Biochemist: The target is a DUF3717 domain-containing protein from Paraburkholderia sediminicola.

Target sequence: MDQQPALPEEPHVTIVDVENAINVWRNRSPSPVSDDEPLILCTQARTLADLYGRMIVDRRTSVPIANVTAAQKVALEQAKP

Starting nanobody: QVQLVESGGGLVQPRGSLRLSCAASGFTFDIYVMSWYRQAPGKEREMVSTIAPSDDSTNYSDSVKGRFTISRDNAKNTVYLHMNSLKPEDTAVYYCNARLLNGRPWGQGTQVTVSS

The two are predicted to dock like this:
Amino acid sequence: MDQQPALPEEPHVTIVDVENAINVWRNRSPSPVSDDEPLILCTQARTLADLYGRMIVDRRTSVPIANVTAAQKVALEQAKP
Amino acid sequence: QVQLVESGGGLVQPRGSLRLSCAASGFTFDIYVMSWYRQAPGKEREMVSTIAPSDDSTNYSDSVKGRFTISRDNAKNTVYLHMNSLKPEDTAVYYCNARLLNGRPWGQGTQVTVSS
């Protein structure tokens, strides 16, 4: 019972994950690492801002991975430490 | 260099209308979730309306739903709050906010006063 729920639940992305990822991409923009990534950082921040906005408007703290686009998944993965 | 400047407030009669504007500069406006908040004397600041970057997604507090409309104009880096059927309980200082904008504090707001 504990090892196998009735149906596996879909993986979810939390609003905290999205917020952390947006902050990572924003911090990279002013980082001493490079000035040559501003367009890439803007793109990742843009697609995550769309996801974040839907979550805020819908008052949701998580969404199923099926509701997350491929670009958003990549931006979330690339923000991980 | 980042600025959010609210304007359009004033004194208005009940059932009147106002349009608030929030002019943004110093950041990539079109990728931010924008919200209007208000704070009446002695009360906590409360959300009034939110608009996602795509204009397809909006949210309103129950107290303003059907009377207020949020919109944005990305070419002008501006978000609007069209307020119709104003009531004395709408009296407050109104603020706009860009969600998750690093280092961006609340602006000074714009006062809306609905007098009977």

Structural biologist: Every structure and outcome here is a computed prediction, and none comes from a binding measurement.

Biochemist: Numbering each chain sequentially, with no antibody scheme, what does N59E/L100Y do to the nanobody?

Structural biologist: It is predicted to impair binding. It adds an acid to CDR2 and a phenol ring to CDR3, but neither the start nor the variant can be placed reliably on the target, so contacts offer no explanation. The start remains the incumbent, our best design so far.

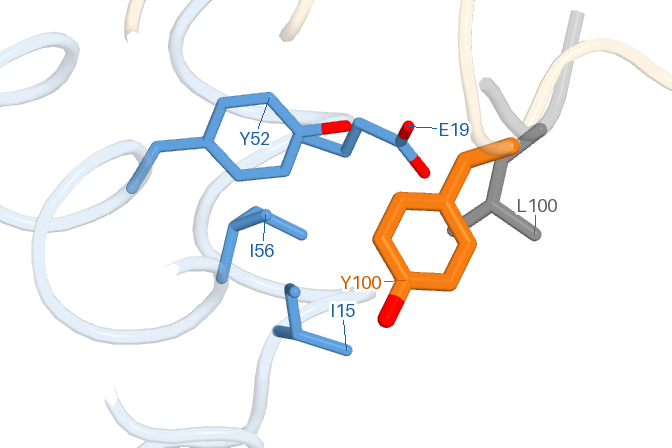
L100Y near target I15, E19, Y52 and I56, with the old binder laid onto the new pose; old side chains are gray, new ones orange and target residues blue. Only one of the repeated predictions is pictured each time, with dashes for its possible hydrogen bonds; a bond that most other predictions lack is treated as absent in the text.

Biochemist: What about D30Q/I31S, in CDR1?

Structural biologist: The pair is predicted to be neutral. The loop gives up a negative charge and a hydrophobic side chain, and the binding mode stays uncertain. Neither mutation is kept.

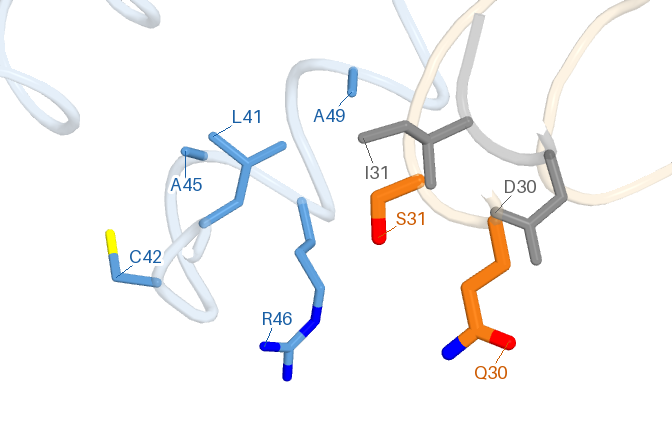
D30Q/I31S with target L41, C42, A45, R46 and A49.

Biochemist: How does T50S/L100R fare?

Structural biologist: Predicted affinity decreases. CDR2 loses a methyl group and CDR3 trades a leucine for a long, positive side chain. With the placement unresolved, I can't say which matters.

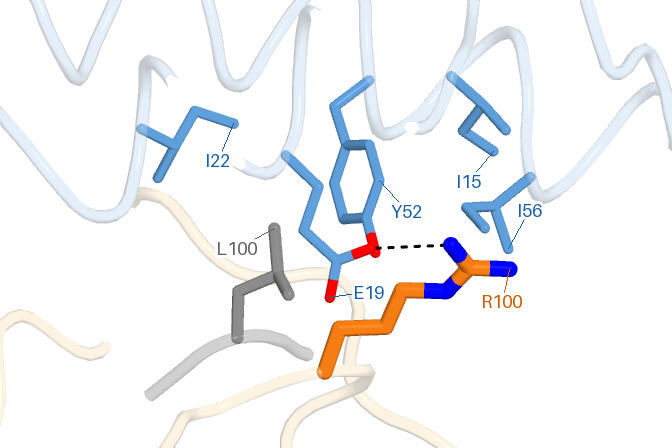
L100R with target I15, E19, I22, Y52 and I56.

Biochemist: And P53I/L101Q?

Structural biologist: That is computed to be unfavorable. Removing proline frees the CDR2 backbone, and glutamine makes CDR3 more polar. Either could be costly, but there is no dependable interface to consult.

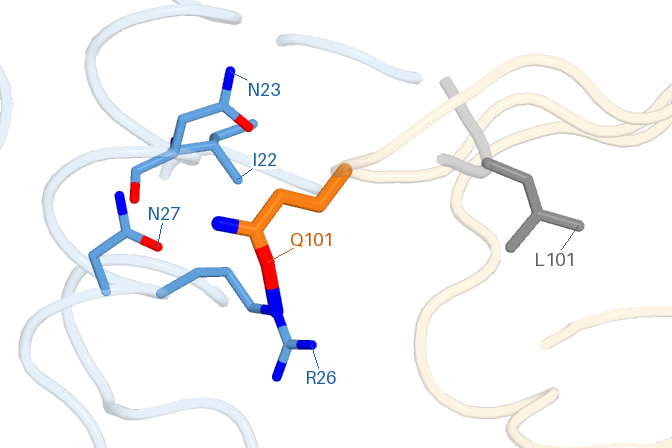
L101Q near target I22, N23, R26 and N27, with the old binder superposed on the new pose.

Biochemist: Suppose we take V33F/L100V.

Structural biologist: It is predicted to be deleterious. Both sites stay hydrophobic, the one in CDR1 growing and the one in CDR3 shrinking. Redistributing bulk this way yields no convincing complex.

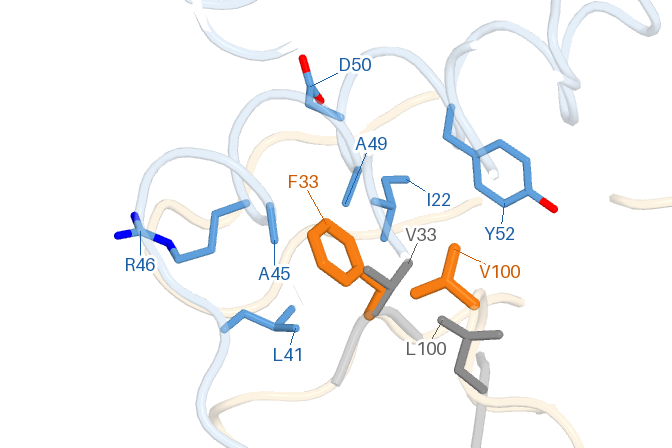
V33F/L100V near target I22, L41, A49 and Y52, with the old binder laid onto the new pose.

Biochemist: What happens with N102G alone?

Structural biologist: Predicted affinity is essentially unchanged. Glycine removes a side chain from CDR3 and permits more backbone conformations, but the docking is still undefined. We keep the start.

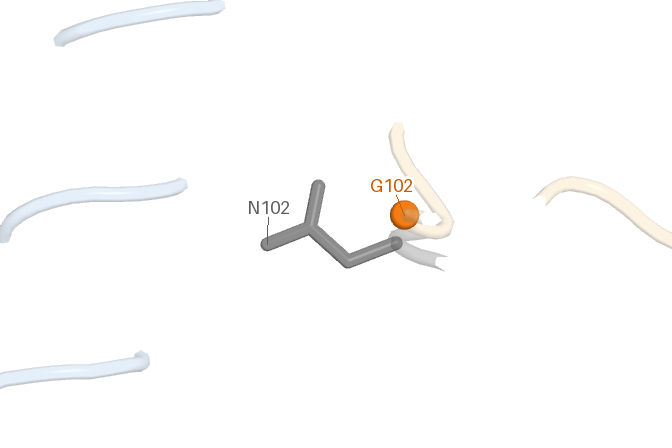
N102G, with the old binder laid onto the new pose and no target residue near enough to draw.

Biochemist: And L100E?

Structural biologist: This mutation is predicted to impair binding. Because it comes alone, we can infer that glutamate suits this CDR3 position less than leucine does. A charge is costly to bury, though no reliable model shows whether that applies here.

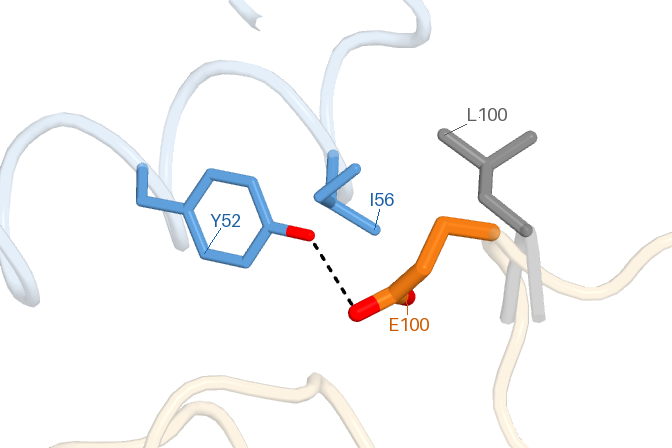
L100E near target Y52 and I56, with the old binder superposed on the new pose.

Biochemist: What does D30L/Y32T give?

Structural biologist: Predicted affinity falls. CDR1 exchanges an acid for a hydrophobe and loses an aromatic ring. The two effects can't be separated, and the orientation on the target remains in doubt.

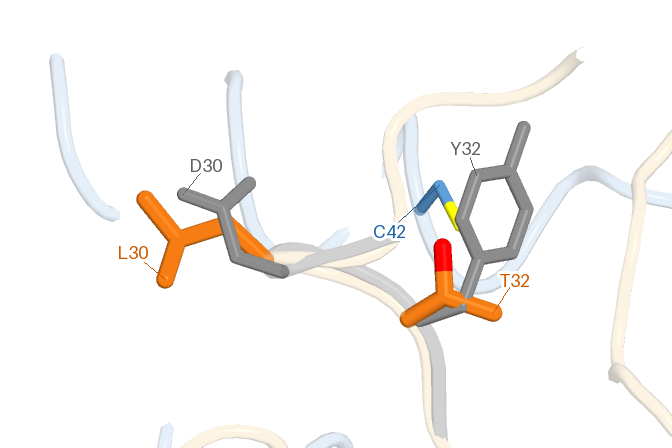
D30L/Y32T near target C42, with the old binder laid onto the new pose.

Biochemist: How about V33L/T58M?

Structural biologist: It is computed to be unfavorable. In CDR1 and CDR2, longer, more flexible side chains replace beta-branched ones. I have no trustworthy contacts to account for the decline.

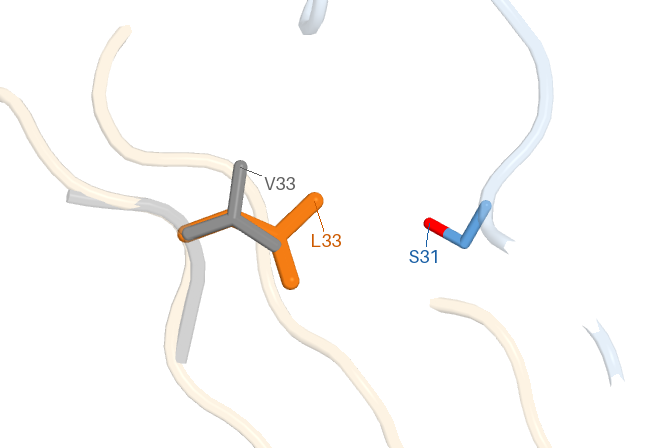
V33L near target S31, with the old binder overlaid on the new pose.

Biochemist: What of N59W/N102T?

Structural biologist: Together they are predicted to be neutral. Even a large indole in CDR2, accompanied by threonine in CDR3, doesn't settle the nanobody in one place.

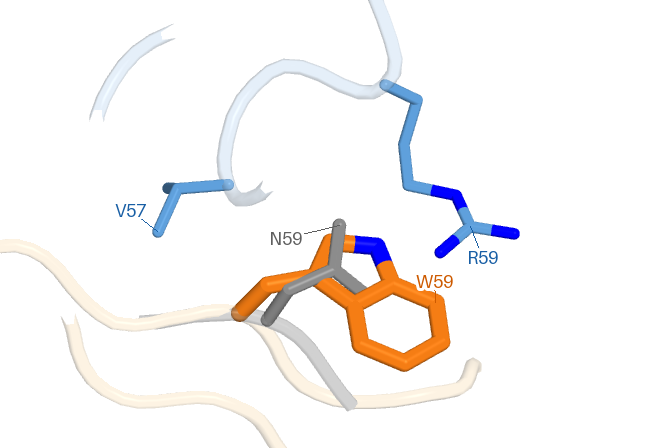
N59W with target V57 and R59.

Biochemist: And D30P/T58N?

Structural biologist: Predicted affinity stays about level. Proline restricts the CDR1 backbone and asparagine keeps the CDR2 site polar, but the placement is still uncertain. The incumbent is still the unmodified start.

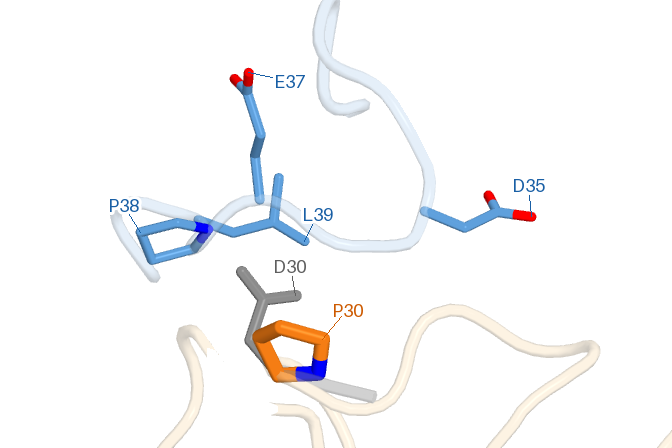
D30P near target D35, E37, P38 and L39, with the old binder laid onto the new pose.

Biochemist: What does L100F do?

Structural biologist: It is predicted to improve binding greatly. Where the leucine design had no defined binding mode, this one docks convincingly, with F100 of CDR3 against target I22, A49 and Y52. Those helical residues offer aliphatic and aromatic surface, and I infer that a broad, flat, nonpolar ring fills the site better than leucine can. That fits the poorer variants with valine, arginine or glutamate here. The tyrosine variant also did poorly, so being aromatic may not suffice, although it carried N59E too. L100F is now the incumbent.

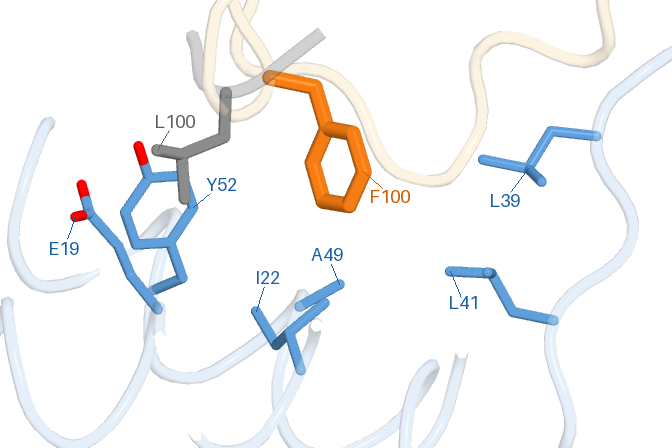
L100F with target E19, I22, L39, L41, A49 and Y52.

Biochemist: On that background, what about D30N/R99H?

Structural biologist: Predicted affinity drops sharply. In the incumbent, binder D30 forms a salt bridge with target R46, and binder R99 in CDR3 lies against target I56. The variant has no reliable placement. Asparagine removes the charge, while histidine lacks arginine's long, flexible reach toward the isoleucine. Either change could be responsible, so this doesn't establish that the salt bridge is needed. Both are discarded.

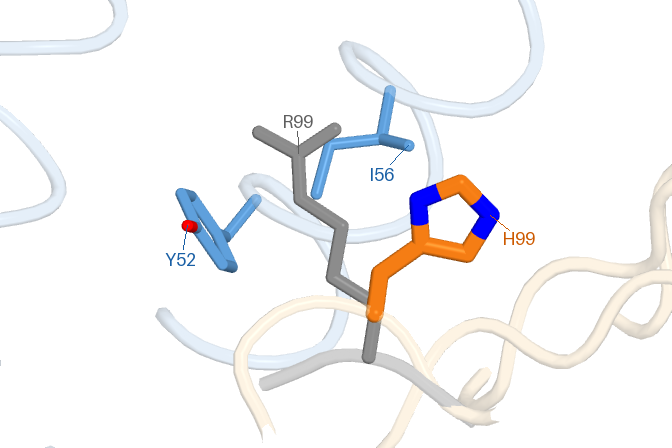
R99H near target Y52 and I56, with the variant laid onto the earlier design's pose.

Biochemist: And P53I, this time by itself?

Structural biologist: It is predicted to be strongly deleterious. Binder P53 in CDR2 rests on target G53, and with isoleucine the defined binding mode disappears. Glycine leaves a shallow patch on a helix where a compact ring can approach closely. A branched side chain may not fit there, or the loop may need proline's rigidity. Both readings agree with the earlier decline for P53I/L101Q. Proline stays.

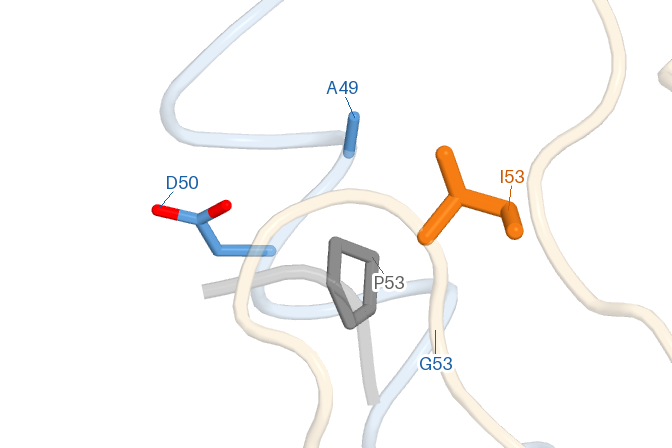
P53I with target A49, D50 and G53.

Biochemist: How does D30N/F100Y compare with the incumbent?

Structural biologist: It is computed to be highly unfavorable. The incumbent has the salt bridge from binder D30 to target R46, and F100 against target I22, A49 and Y52, whereas the variant can't be docked with any certainty. Tyrosine might push a hydroxyl into a nonpolar site without a hydrogen-bond partner, which would also fit N59E/L100Y. But tyrosine never appears alone, and D30N is shared with another steep predicted loss, so the cause stays open.

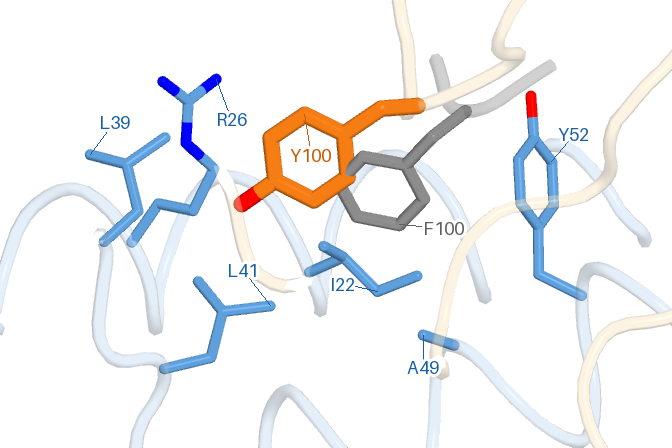
F100Y with target I22, R26, L39, L41, A49 and Y52.

Biochemist: What is the result for T28L/A52S?

Structural biologist: Predicted affinity increases. In CDR1, T28 only grazes target P38, L39 and R46, while L28 settles against target L39 and I40, plausibly because a longer nonpolar side chain suits that hydrophobic loop. In CDR2, A52 has glancing contact with target G53, R54 and V57, and S52 sits more firmly against R54 and V57.

Biochemist: Does anything else move?

Structural biologist: Binder V33 and S57 both gain contact with target V57, and the salt bridge to target R54 passes from binder D55 to D56. That suggests a small reseating around CDR2, so I can't credit either mutation alone. Both join L100F in the incumbent.

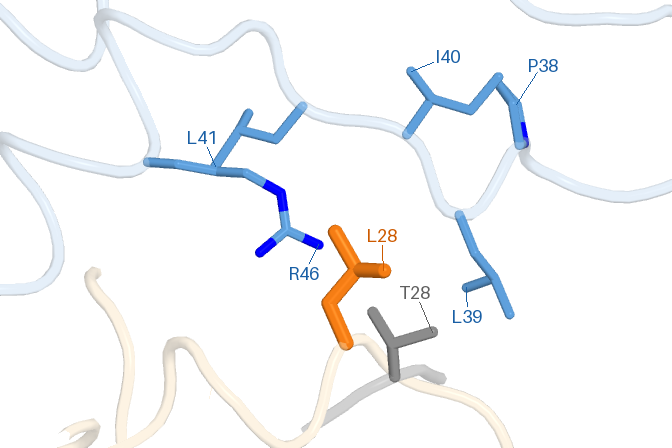
T28L with target P38, L39, I40, L41 and R46.

Biochemist: What about S57D/L101F?

Structural biologist: This pair is predicted to impair binding severely. In the incumbent, binder S57 in CDR2 touches target V57 and hydrogen-bonds to target D58, while L101 in CDR3 nestles among target E19, I22, R26 and Y52. The variant adopts a different pose, in which D57 has no persistent partner and F101 merely brushes target G53. An aspartate could be repelled by D58, and a rigid ring may not fit where leucine does. The earlier variant with glutamine at 101 also declined, but neither isolates that position. The incumbent stands.

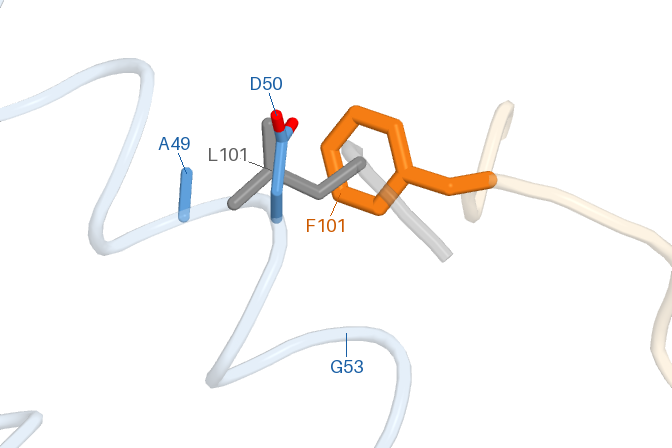
L101F near target A49, D50 and G53, with the old binder laid onto the new pose.

Biochemist: And D30S/I31V?

Structural biologist: It is predicted to be beneficial. Binder S30 gives up the salt bridge to target R46 and makes no lasting contact of its own. V31, though smaller than isoleucine, keeps the same partners, target L41, R46 and A49. Elsewhere, framework residue V2 gains a backbone hydrogen bond to target D35 and leans against D35 and E37.

Biochemist: How can it gain while losing a salt bridge?

Structural biologist: An exposed ion pair often contributes little, since both charges are well solvated when apart. Perhaps the trimmed CDR1 lets the N-terminus approach the target loop, but the contacts don't prove that or apportion the credit. The bridge looks dispensable here, so the earlier D30N losses may reflect the accompanying mutations or the different background. Both mutations are kept.

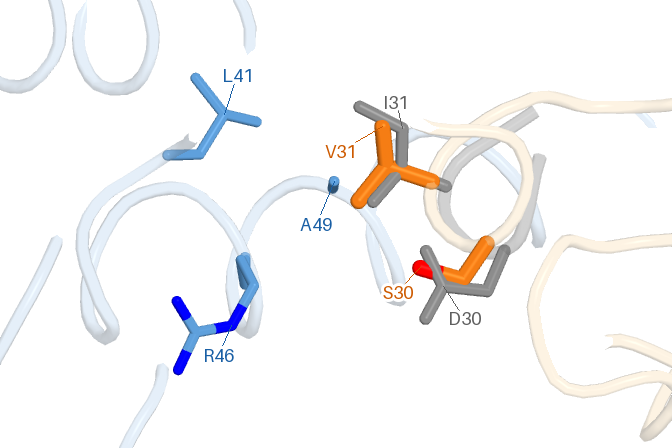
D30S/I31V with target L41, R46 and A49.

Biochemist: Which design comes out best overall?

Structural biologist: The one carrying T28L/D30S/I31V/A52S/L100F. It is predicted to bind far better than the start, and its interface is modelled with confidence.

Final sequence: QVQLVESGGGLVQPRGSLRLSCAASGFLFSVYVMSWYRQAPGKEREMVSTISPSDDSTNYSDSVKGRFTISRDNAKNTVYLHMNSLKPEDTAVYYCNARFLNGRPWGQGTQVTVSS

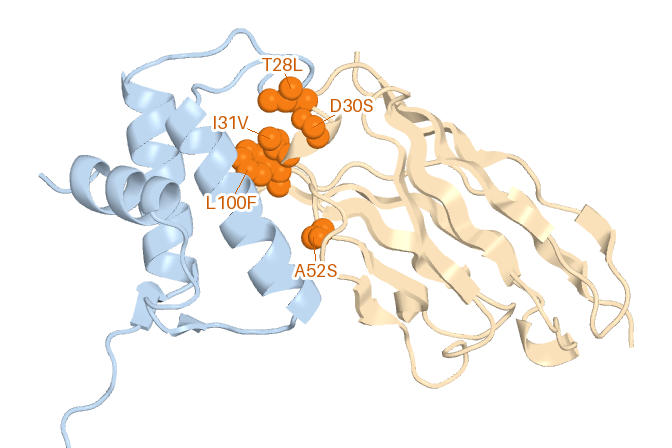
The whole final complex, with the target pale blue, the binder pale orange and side chains that differ from the start as orange spheres.

Biochemist: So what does this target want from a binder?

Structural biologist: The predictions favor a nonpolar core in CDR3. Phenylalanine at binder position 100 is the best-supported choice, meeting target I22, P38, L41, A49 and Y52 in the final model. Beside it, L101 covers target E19, I22, R26 and Y52, and the long R99 reaches target I56.

In CDR1 they favor aliphatic side chains: L28 against target I40 and L41, V31 against L41, R46 and A49, and V33 against G53, I56 and V57. Binder F27 and Y32 meet target E37, with Y32 making a hydrogen bond, while framework Q1 and V2 form backbone hydrogen bonds with target S34 and D35.

In CDR2 they favor compact residues, with P53 over target G53, and T50, S52 and S57 around target V57. Polar partners complete that edge: binder S54 with target D50, binder D56 with target R54, binder S57 with target D58, and binder N59 with the backbone of target V57. Many of these residues are never varied alone, so their roles are read from the model.

The clearest things to avoid are isoleucine at binder position 53 and glutamate at 100. With less certainty, because they come in pairs, the predictions also disfavor tyrosine, valine or arginine at 100, histidine at 99, glutamine or phenylalanine at 101, and aspartate at 57. They favor a close fit to the target's nonpolar patches, even where the salt bridge to R46 is given up.